Side-chain edits to a nanobody against a BrnT family toxin

The surface covered by the nanobody took in several strands, a stretch of helix and the neighbouring loops of a BrnT family toxin from Candidatus Blackburnbacteria. Aromatic and aliphatic side chains made up much of it, with polar and acidic ones among them. All structures and changes in binding described here came from computer prediction, with no laboratory measurement.

Target sequence, possibly one domain of the toxin: MPKPVDLSTIEGFDWDEANTIHIAKHNVDPKEAEEVFFDPRYKTIDDPKHSKTEERFVVYGKTGTERLLTVVFTVRSRKFRVVSARDMNREERRLYGKET

Starting nanobody: QVQLQESGGGLVQPGGSLRLSCAASGSSSKILFMGWYRQAPGKQREQVATIIGPEYIYYADSVKGRFTISRDNAKNTVYLQMNSLKPEDTAVYYCNALYADSSLSLDASWGQGTQVTVSS

Folding the sequences together gives this model.
Amino acid sequence: MPKPVDLSTIEGFDWDEANTIHIAKHNVDPKEAEEVFFDPRYKTIDDPKHSKTEERFVVYGKTGTERLLTVVFTVRSRKFRVVSARDMNREERRLYGKET
Amino acid sequence: QVQLQESGGGLVQPGGSLRLSCAASGSSSKILFMGWYRQAPGKQREQVATIIGPEYIYYADSVKGRFTISRDNAKNTVYLQMNSLKPEDTAVYYCNALYADSSLSLDASWGQGTQVTVSS
């Protein structure tokens, strides 16, 4: 049988002072941003518009406290690096509510 | 494209244990997270457990303390150890994965499901 192709997997989140302080500007702490990834109703979109330094992905989701966030992240060294996390705007809430 | 194959389901008595496995295969993909969902007849599919990494694990309240999700990265396989099983755990259990393909597009994959029946 042909050998299965290797898959890479994520091992966690990459937090440092820089991204923690950045999302704090929107009153989001790291735990809230992480909770979005566990929202069973999360929505994802590709971000074909360029990141300035690296390719990025977007997830829309709800925190444990019912807050609706847009989280922009990259994958580095098998970890999610949250680049931005803020409350959803009107259009994003519309997309999040859209039936899949 | 990521394919998922569940195994390990079956018939077990209340109080018994089962270990489910979900093997992922495919090419040029990054698996972002994996988890287990279940669906009992006439009910909506519900999240059971999700693993991103060893310190980033979610469990539904109904299974906390009884179920343990784990992952063997070398085998691209996640496991669900189910202990102290109850009749209400009876369901089809589905493995799920969110992944980024080689085009960096996000997509989800689901297994075919494996039946778990907890009955005397």

Residues are numbered sequentially along each chain, without an antibody numbering scheme, and CDR1, CDR2 and CDR3 are the nanobody's binding loops. A script chose the edits, all in the nanobody. Each candidate was compared with the parent sequence, meaning the best design up to that point.

The first candidate combined T to A at position 50 with A to W at position 100, and was a far poorer predicted binder. In the parent sequence, T50 of CDR2 rested on target F38 and A100 of CDR3 on target F57. The candidate could not be placed reliably on the toxin, so its contacts were unknown. Alanine may have given up useful packing, or tryptophan may have been too large, and the pair was discarded.

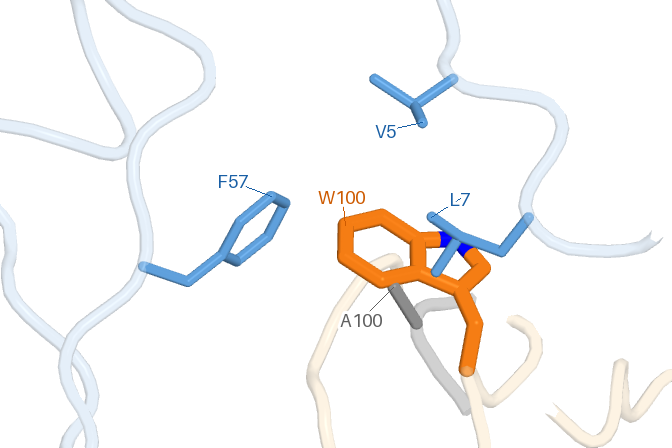
A to W at position 100 near target V5, L7 and F57, with the old side chain gray, the new one orange and target residues blue. These views use one predicted model apiece and draw its polar contacts as dashes; the text counts only contacts that most of the models share.

G to F at position 53, together with S to V at position 105, was predicted to destabilize the complex severely. G53 of CDR2 had only grazed target I10 and E11, as S105 of CDR3 had grazed target D46. No dependable binding geometry emerged. A light contact need not mean spare room, and a ring in place of glycine may have crowded the target loop, although the valine could also have contributed.

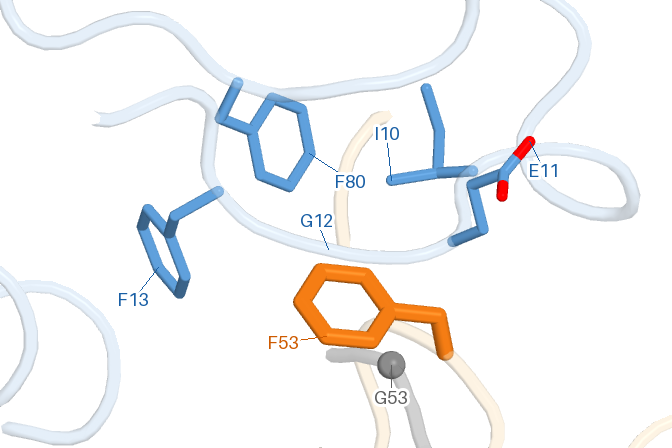
G to F at position 53, beside target I10, E11, G12, F13 and F80.

On its own, I to L at position 52 gave a poorer predicted binder. I52 of CDR2 had nestled among target I10, F13, F38 and F80, a hydrophobic cluster, whereas the leucine version had no trustworthy placement. The two side chains differ only in where they branch, which suggested that shape mattered here as well as hydrophobicity.

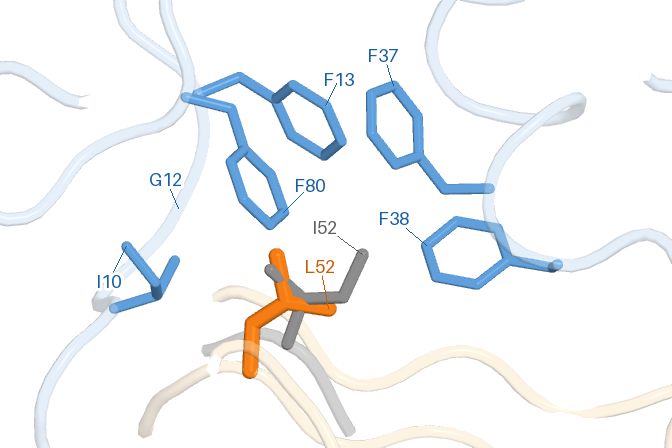
I to L at position 52, among target I10, F13, F37, F38 and F80.

A large predicted destabilization followed L to F at position 106. The CDR3 leucine had lain against target T44 and F57, and with phenylalanine the position of the nanobody became uncertain. A flat, rigid ring may have been unable to fit where the smaller leucine did.

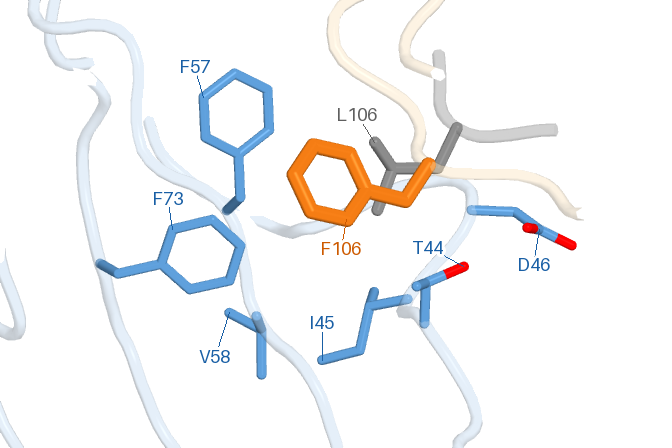
L to F at position 106, near target T44, D46, F57 and F73.

The next candidate carried L to R at both positions 104 and 106 and was a much poorer predicted binder. Nanobody L104 had leaned on target E55, and L106 on target T44 and F57. Arginine can pair with glutamate, but no reliable complex was modelled in which to look for that. Putting charge on the largely nonpolar site of position 106 was one plausible cost.

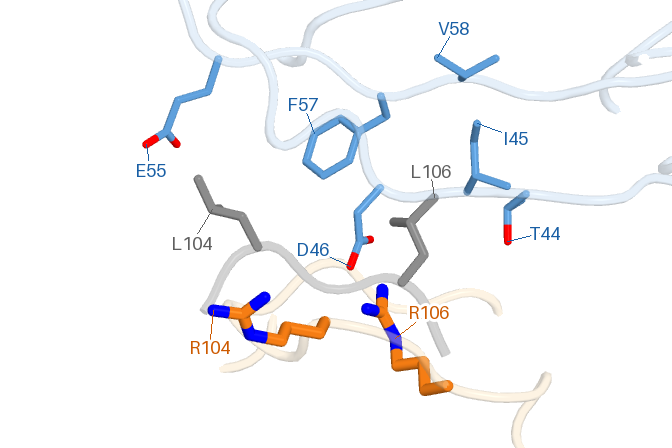
L to R at positions 104 and 106, laid onto the earlier design's pose near target T44, D46, E55 and F57.

Pairing I to L at position 52 with Y to R at position 56 left predicted stability essentially unchanged. Nanobody L52 kept target I10, F13 and F80 but traded F38 for G12. Also in CDR2, Y56 had covered target G12 and F13, while R56 lay along E11 and G12. Because the leucine alone had been unfavorable, arginine appeared to compensate, perhaps by bringing positive charge near the acidic E11, though no salt bridge was seen. The starting design remained the parent sequence.

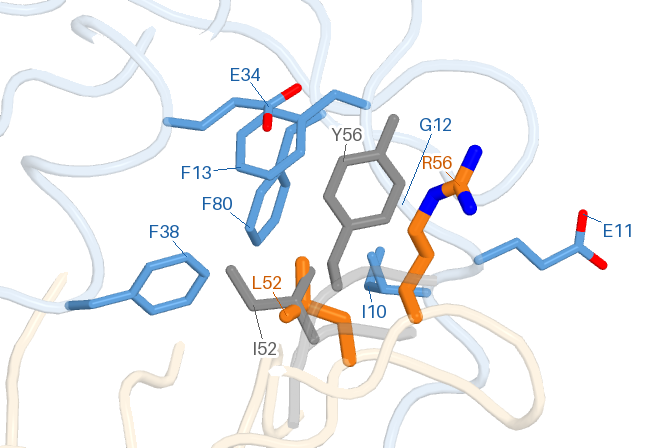
I to L at position 52 and Y to R at position 56, with target I10, E11, G12, F13, F38 and F80.

In CDR1, K to R at position 30 and I to T at position 31 were together predicted to destabilize the complex greatly. Nanobody K30 had merely brushed target V75, while I31 had packed against target L7. The new contacts could not be read with confidence. Arginine preserved the charge, so the smaller, more polar threonine was the likelier culprit, but neither edit was tried alone.

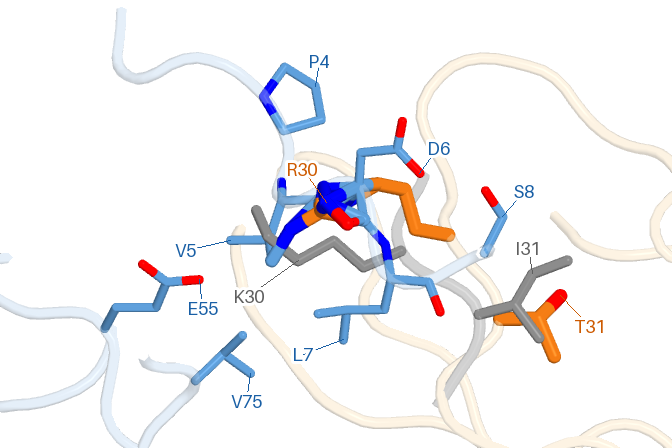
K to R at position 30 and I to T at position 31, near target V5, L7, S8 and V75.

With G to S at position 53, the nanobody became a poorer predicted binder. Where glycine had hardly touched the target, serine packed on target E11 and hydrogen-bonded to its backbone. However, framework R71 of the nanobody lost its hydrogen bond to the backbone of target I10. Even a small side chain seemed to disturb the fit here, and the new bond did not make up for it.

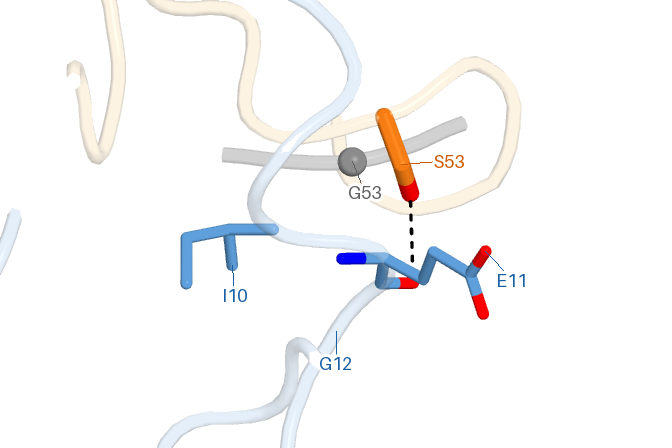
G to S at position 53, next to target I10, E11 and G12.

I to F at position 52, combined with Y to R at position 56, was predicted to stabilize the complex. Nanobody F52 reached target I10, F13, F38 and F80, as isoleucine had, and R56 again lay on target E11 and G12. In the framework, Y37 gained a hydrogen bond to the backbone of target F38 and R45 replaced Q47 against target P40, while R71 and N76 lost contacts with target I10 and L7. This candidate differed from the leucine and arginine pair only at position 52, suggesting that phenylalanine filled the aromatic cluster better in this setting. It became the parent sequence.

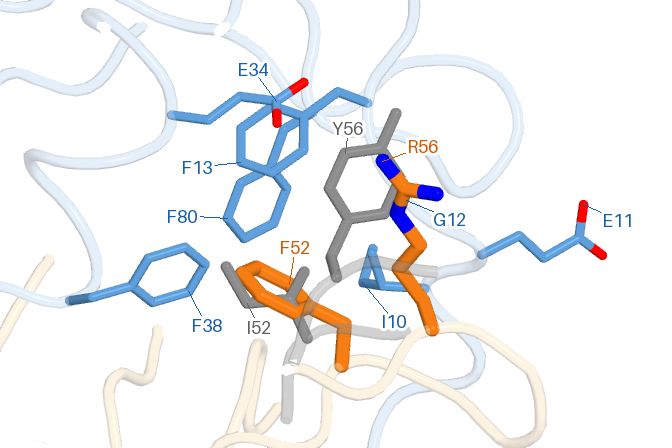
I to F at position 52 and Y to R at position 56, with target I10, E11, G12, F13, F38 and F80.

A better predicted binder resulted from F to M at position 33. In CDR1, F33 had touched target F37, Y42 and F80. Methionine kept F37 and Y42, and L98 of CDR3 now reached target F37 and F80. The slimmer, flexible side chain may have let its neighbour settle onto these rings. The edit was carried forward.

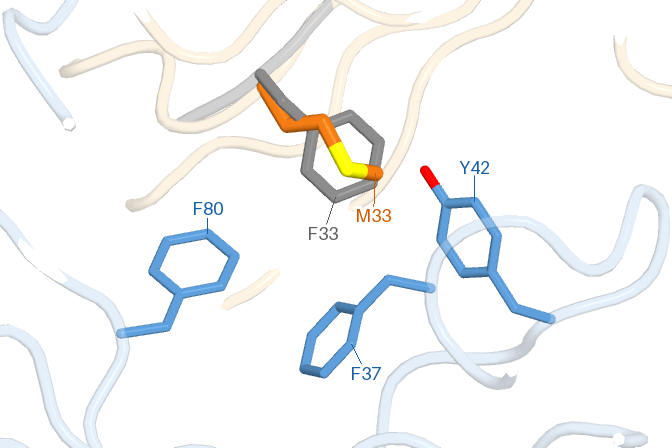
F to M at position 33, against target F37, Y42 and F80.

F to L at position 52 and A to L at position 100 were jointly predicted to stabilize the complex. Nanobody L52 exchanged target F38 for G12 while holding I10, F13 and F80, and L100 sat on target F57 as alanine had. Nanobody L98 lost target F80, and L106 lost a backbone hydrogen bond to target T44, so the contacts offered no clear explanation. Leucine at 100 may have covered the ring more fully, and leucine at 52 had not helped before, but the edits were not separated in this background. Both entered the parent sequence.

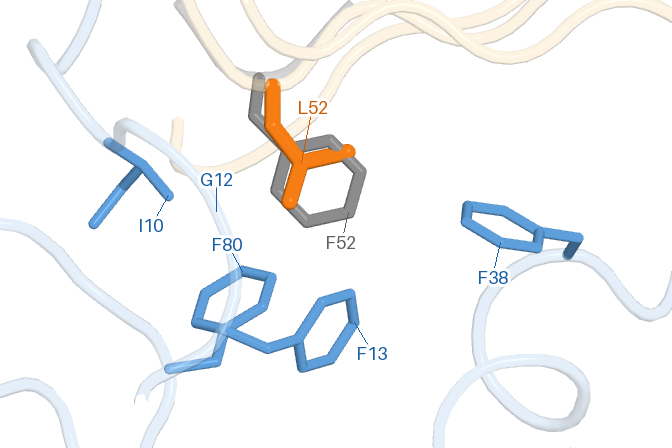
F to L at position 52, among target I10, G12, F13, F38 and F80.

Y to M at position 58 plus L to M at position 106 made a poorer predicted binder. M58 of CDR2 stayed on target F38, like the tyrosine. Nanobody M106 retained leucine's packing on target T44, F57 and, by now, F73, and added backbone hydrogen bonds to T44 and D46. Despite some further gains, nanobody M33 lost target Y42, R56 lost E11 and L98 lost F37. Those losses may have outweighed the new bonds, and the pair was dropped.

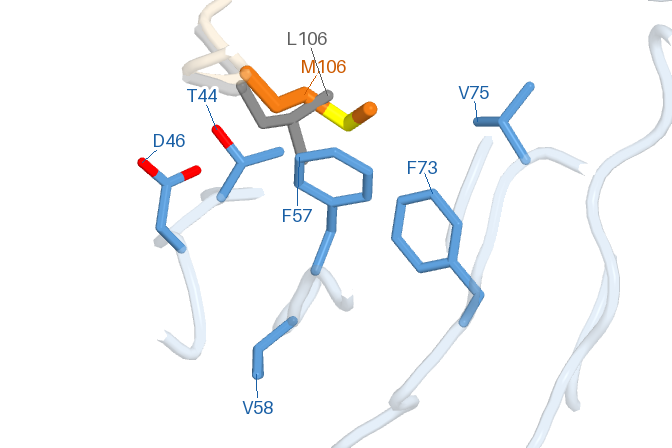
L to M at position 106, near target T44, D46, F57 and F73.

T to W at position 50 with L to E at position 106 was predicted to be strongly destabilizing. Nanobody T50 had packed on target F38, and L106 on target T44, F57 and F73, but the candidate found no convincing position. Tryptophan could have overfilled the first site, and a carboxylate would be costly to bury against the rings of the second.

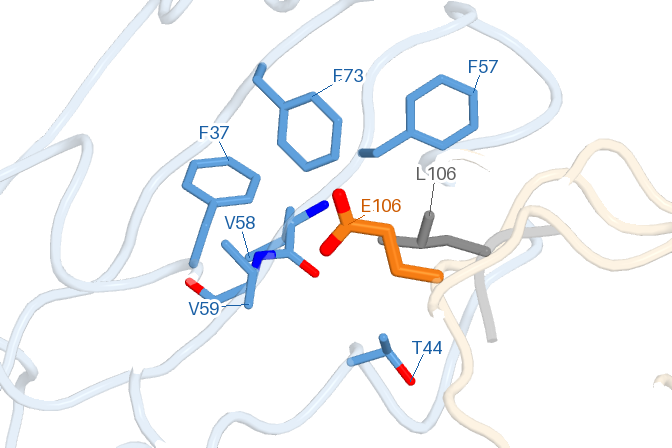
L to E at position 106, laid onto the earlier design's pose near target T44, F57 and F73.

The CDR1 edits S to T at position 28 and I to Y at position 31 were predicted to destabilize the complex. In the parent sequence, nanobody S28 made a backbone hydrogen bond with target P4, while I31 packed on target V5 and L7 and bonded backbone to backbone with D6 and S8. T28 had no consistent contact, Y31 only skimmed target L7, S8 and T9, and nanobody S29 lost its backbone bond to target D6. The larger side chains seemed to have pried apart a strand-like pairing.

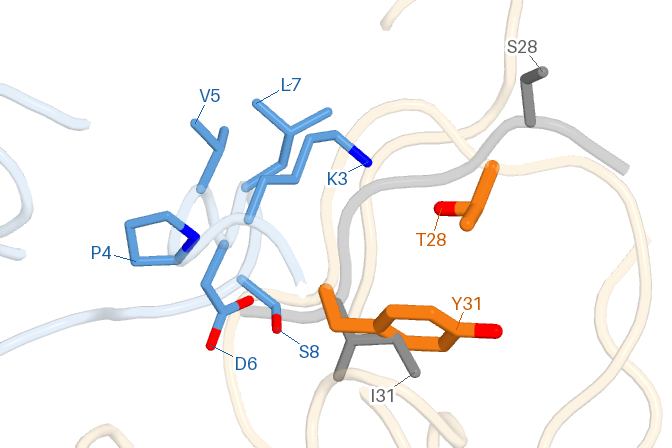
S to T at position 28 and I to Y at position 31, along target P4, V5, D6, L7 and S8.

L to R at position 52 yielded a far poorer predicted binder. The leucine had sat against target I10, G12, F13 and F80, and no reliable arrangement was found with arginine. This cluster had accommodated isoleucine, leucine and phenylalanine, so it probably could not tolerate a buried charge.

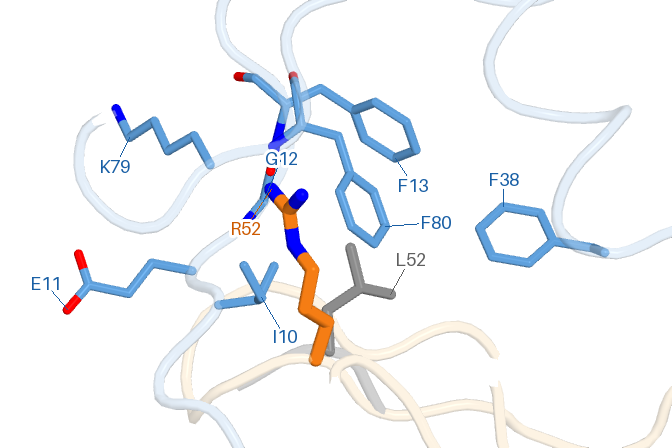
L to R at position 52, laid onto the earlier design's pose near target I10, F13, F38 and F80.

T to V at position 50 made no appreciable difference to predicted stability. Valine packed on target F38 as threonine had, although nanobody Q47 slipped off target F38 and L52 off target F13. The two residues are similar in shape, so the hydroxyl appeared dispensable. The parent sequence kept its threonine.

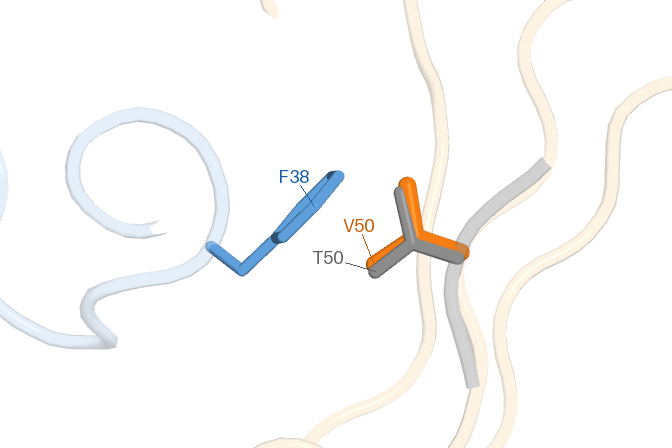
T to V at position 50, against target F38.

A much poorer predicted binder came from S to K at position 28 and L to S at position 32. Nanobody K28 lacked the serine's backbone bond to target P4. L32 of CDR1 had packed on target I10 and F80, whereas S32 touched target L7 and bonded to its backbone. Nanobody S29 and I31 both lost their backbone bonds to target D6. Nanobody L98 and L100 gained some packing, apparently too little to offset a missing hydrophobic anchor and a loosened CDR1.

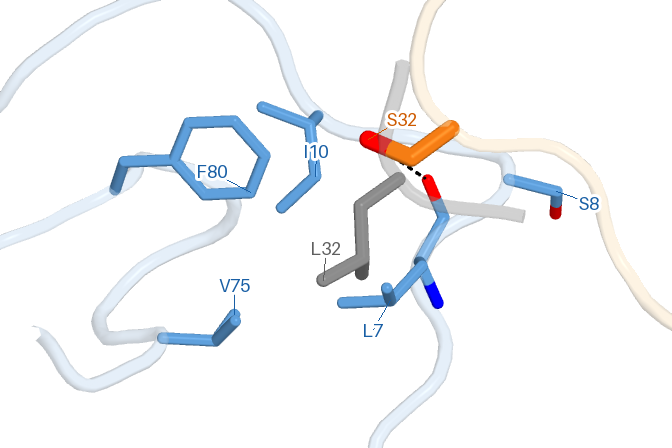
L to S at position 32, near target L7, I10 and F80.

G to W at position 53 was predicted to destabilize the complex sharply. Tryptophan kept glycine's backbone hydrogen bond with target I10 and added one with E11, while framework N76 of the nanobody lost its bond to the backbone of target V5. These small shifts did not explain so large a loss. Every replacement tried here had fared poorly, suggesting that the loop needed glycine's small size or backbone freedom.

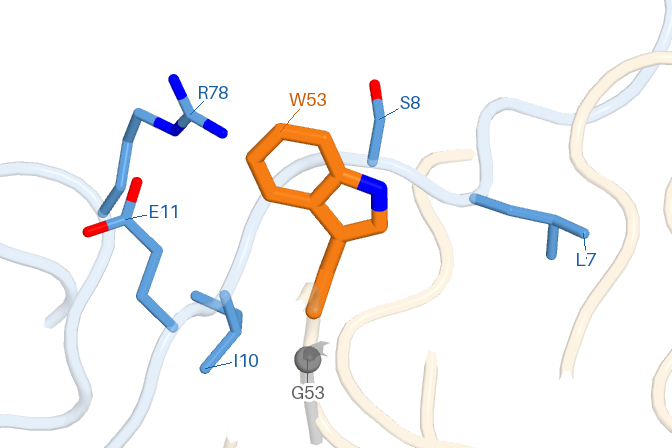
G to W at position 53, near target L7, S8, I10, E11 and R78.

The best design overall carried F to M at position 33, I to L at position 52, Y to R at position 56 and A to L at position 100. It was a far better predicted binder than the starting nanobody, and its interface was modelled with confidence.

Final nanobody: QVQLQESGGGLVQPGGSLRLSCAASGSSSKILMMGWYRQAPGKQREQVATILGPERIYYADSVKGRFTISRDNAKNTVYLQMNSLKPEDTAVYYCNALYLDSSLSLDASWGQGTQVTVSS

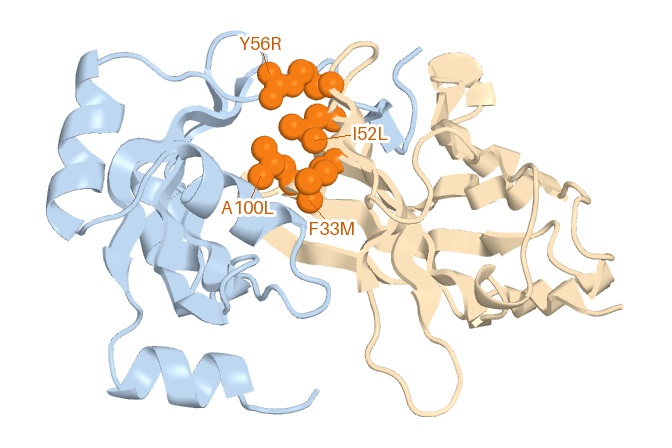
The whole final complex, with the target pale blue, the nanobody pale orange and side chains that differ from the start as orange spheres.

On this target, the predictions favored well-fitted hydrophobic side chains over the aromatic surface. Nanobody L32 and a nonpolar residue at 52 covered the cluster around target I10 and F80. Flexible M33 worked beside L98 on target F37 and Y42, and leucines at 100 and 106 covered target F57. Target F38 was met by nanobody Y58, framework Y37 and a small branched residue at 50, either threonine or valine. Arginine was accepted at nanobody position 56, beside target E11.

The predictions also favored close backbone pairing, with nanobody S28, S29 and I31 running along target P4 to S8 and G53 against target I10. They argued against a side chain at nanobody position 53, charge at 52 and a ring at 106. Less certainly, because those edits came in pairs, they argued against charge at 106, tryptophan at 50 or 100, and changes that loosened CDR1. Extra hydrogen bonds alone did not make a better predicted binder.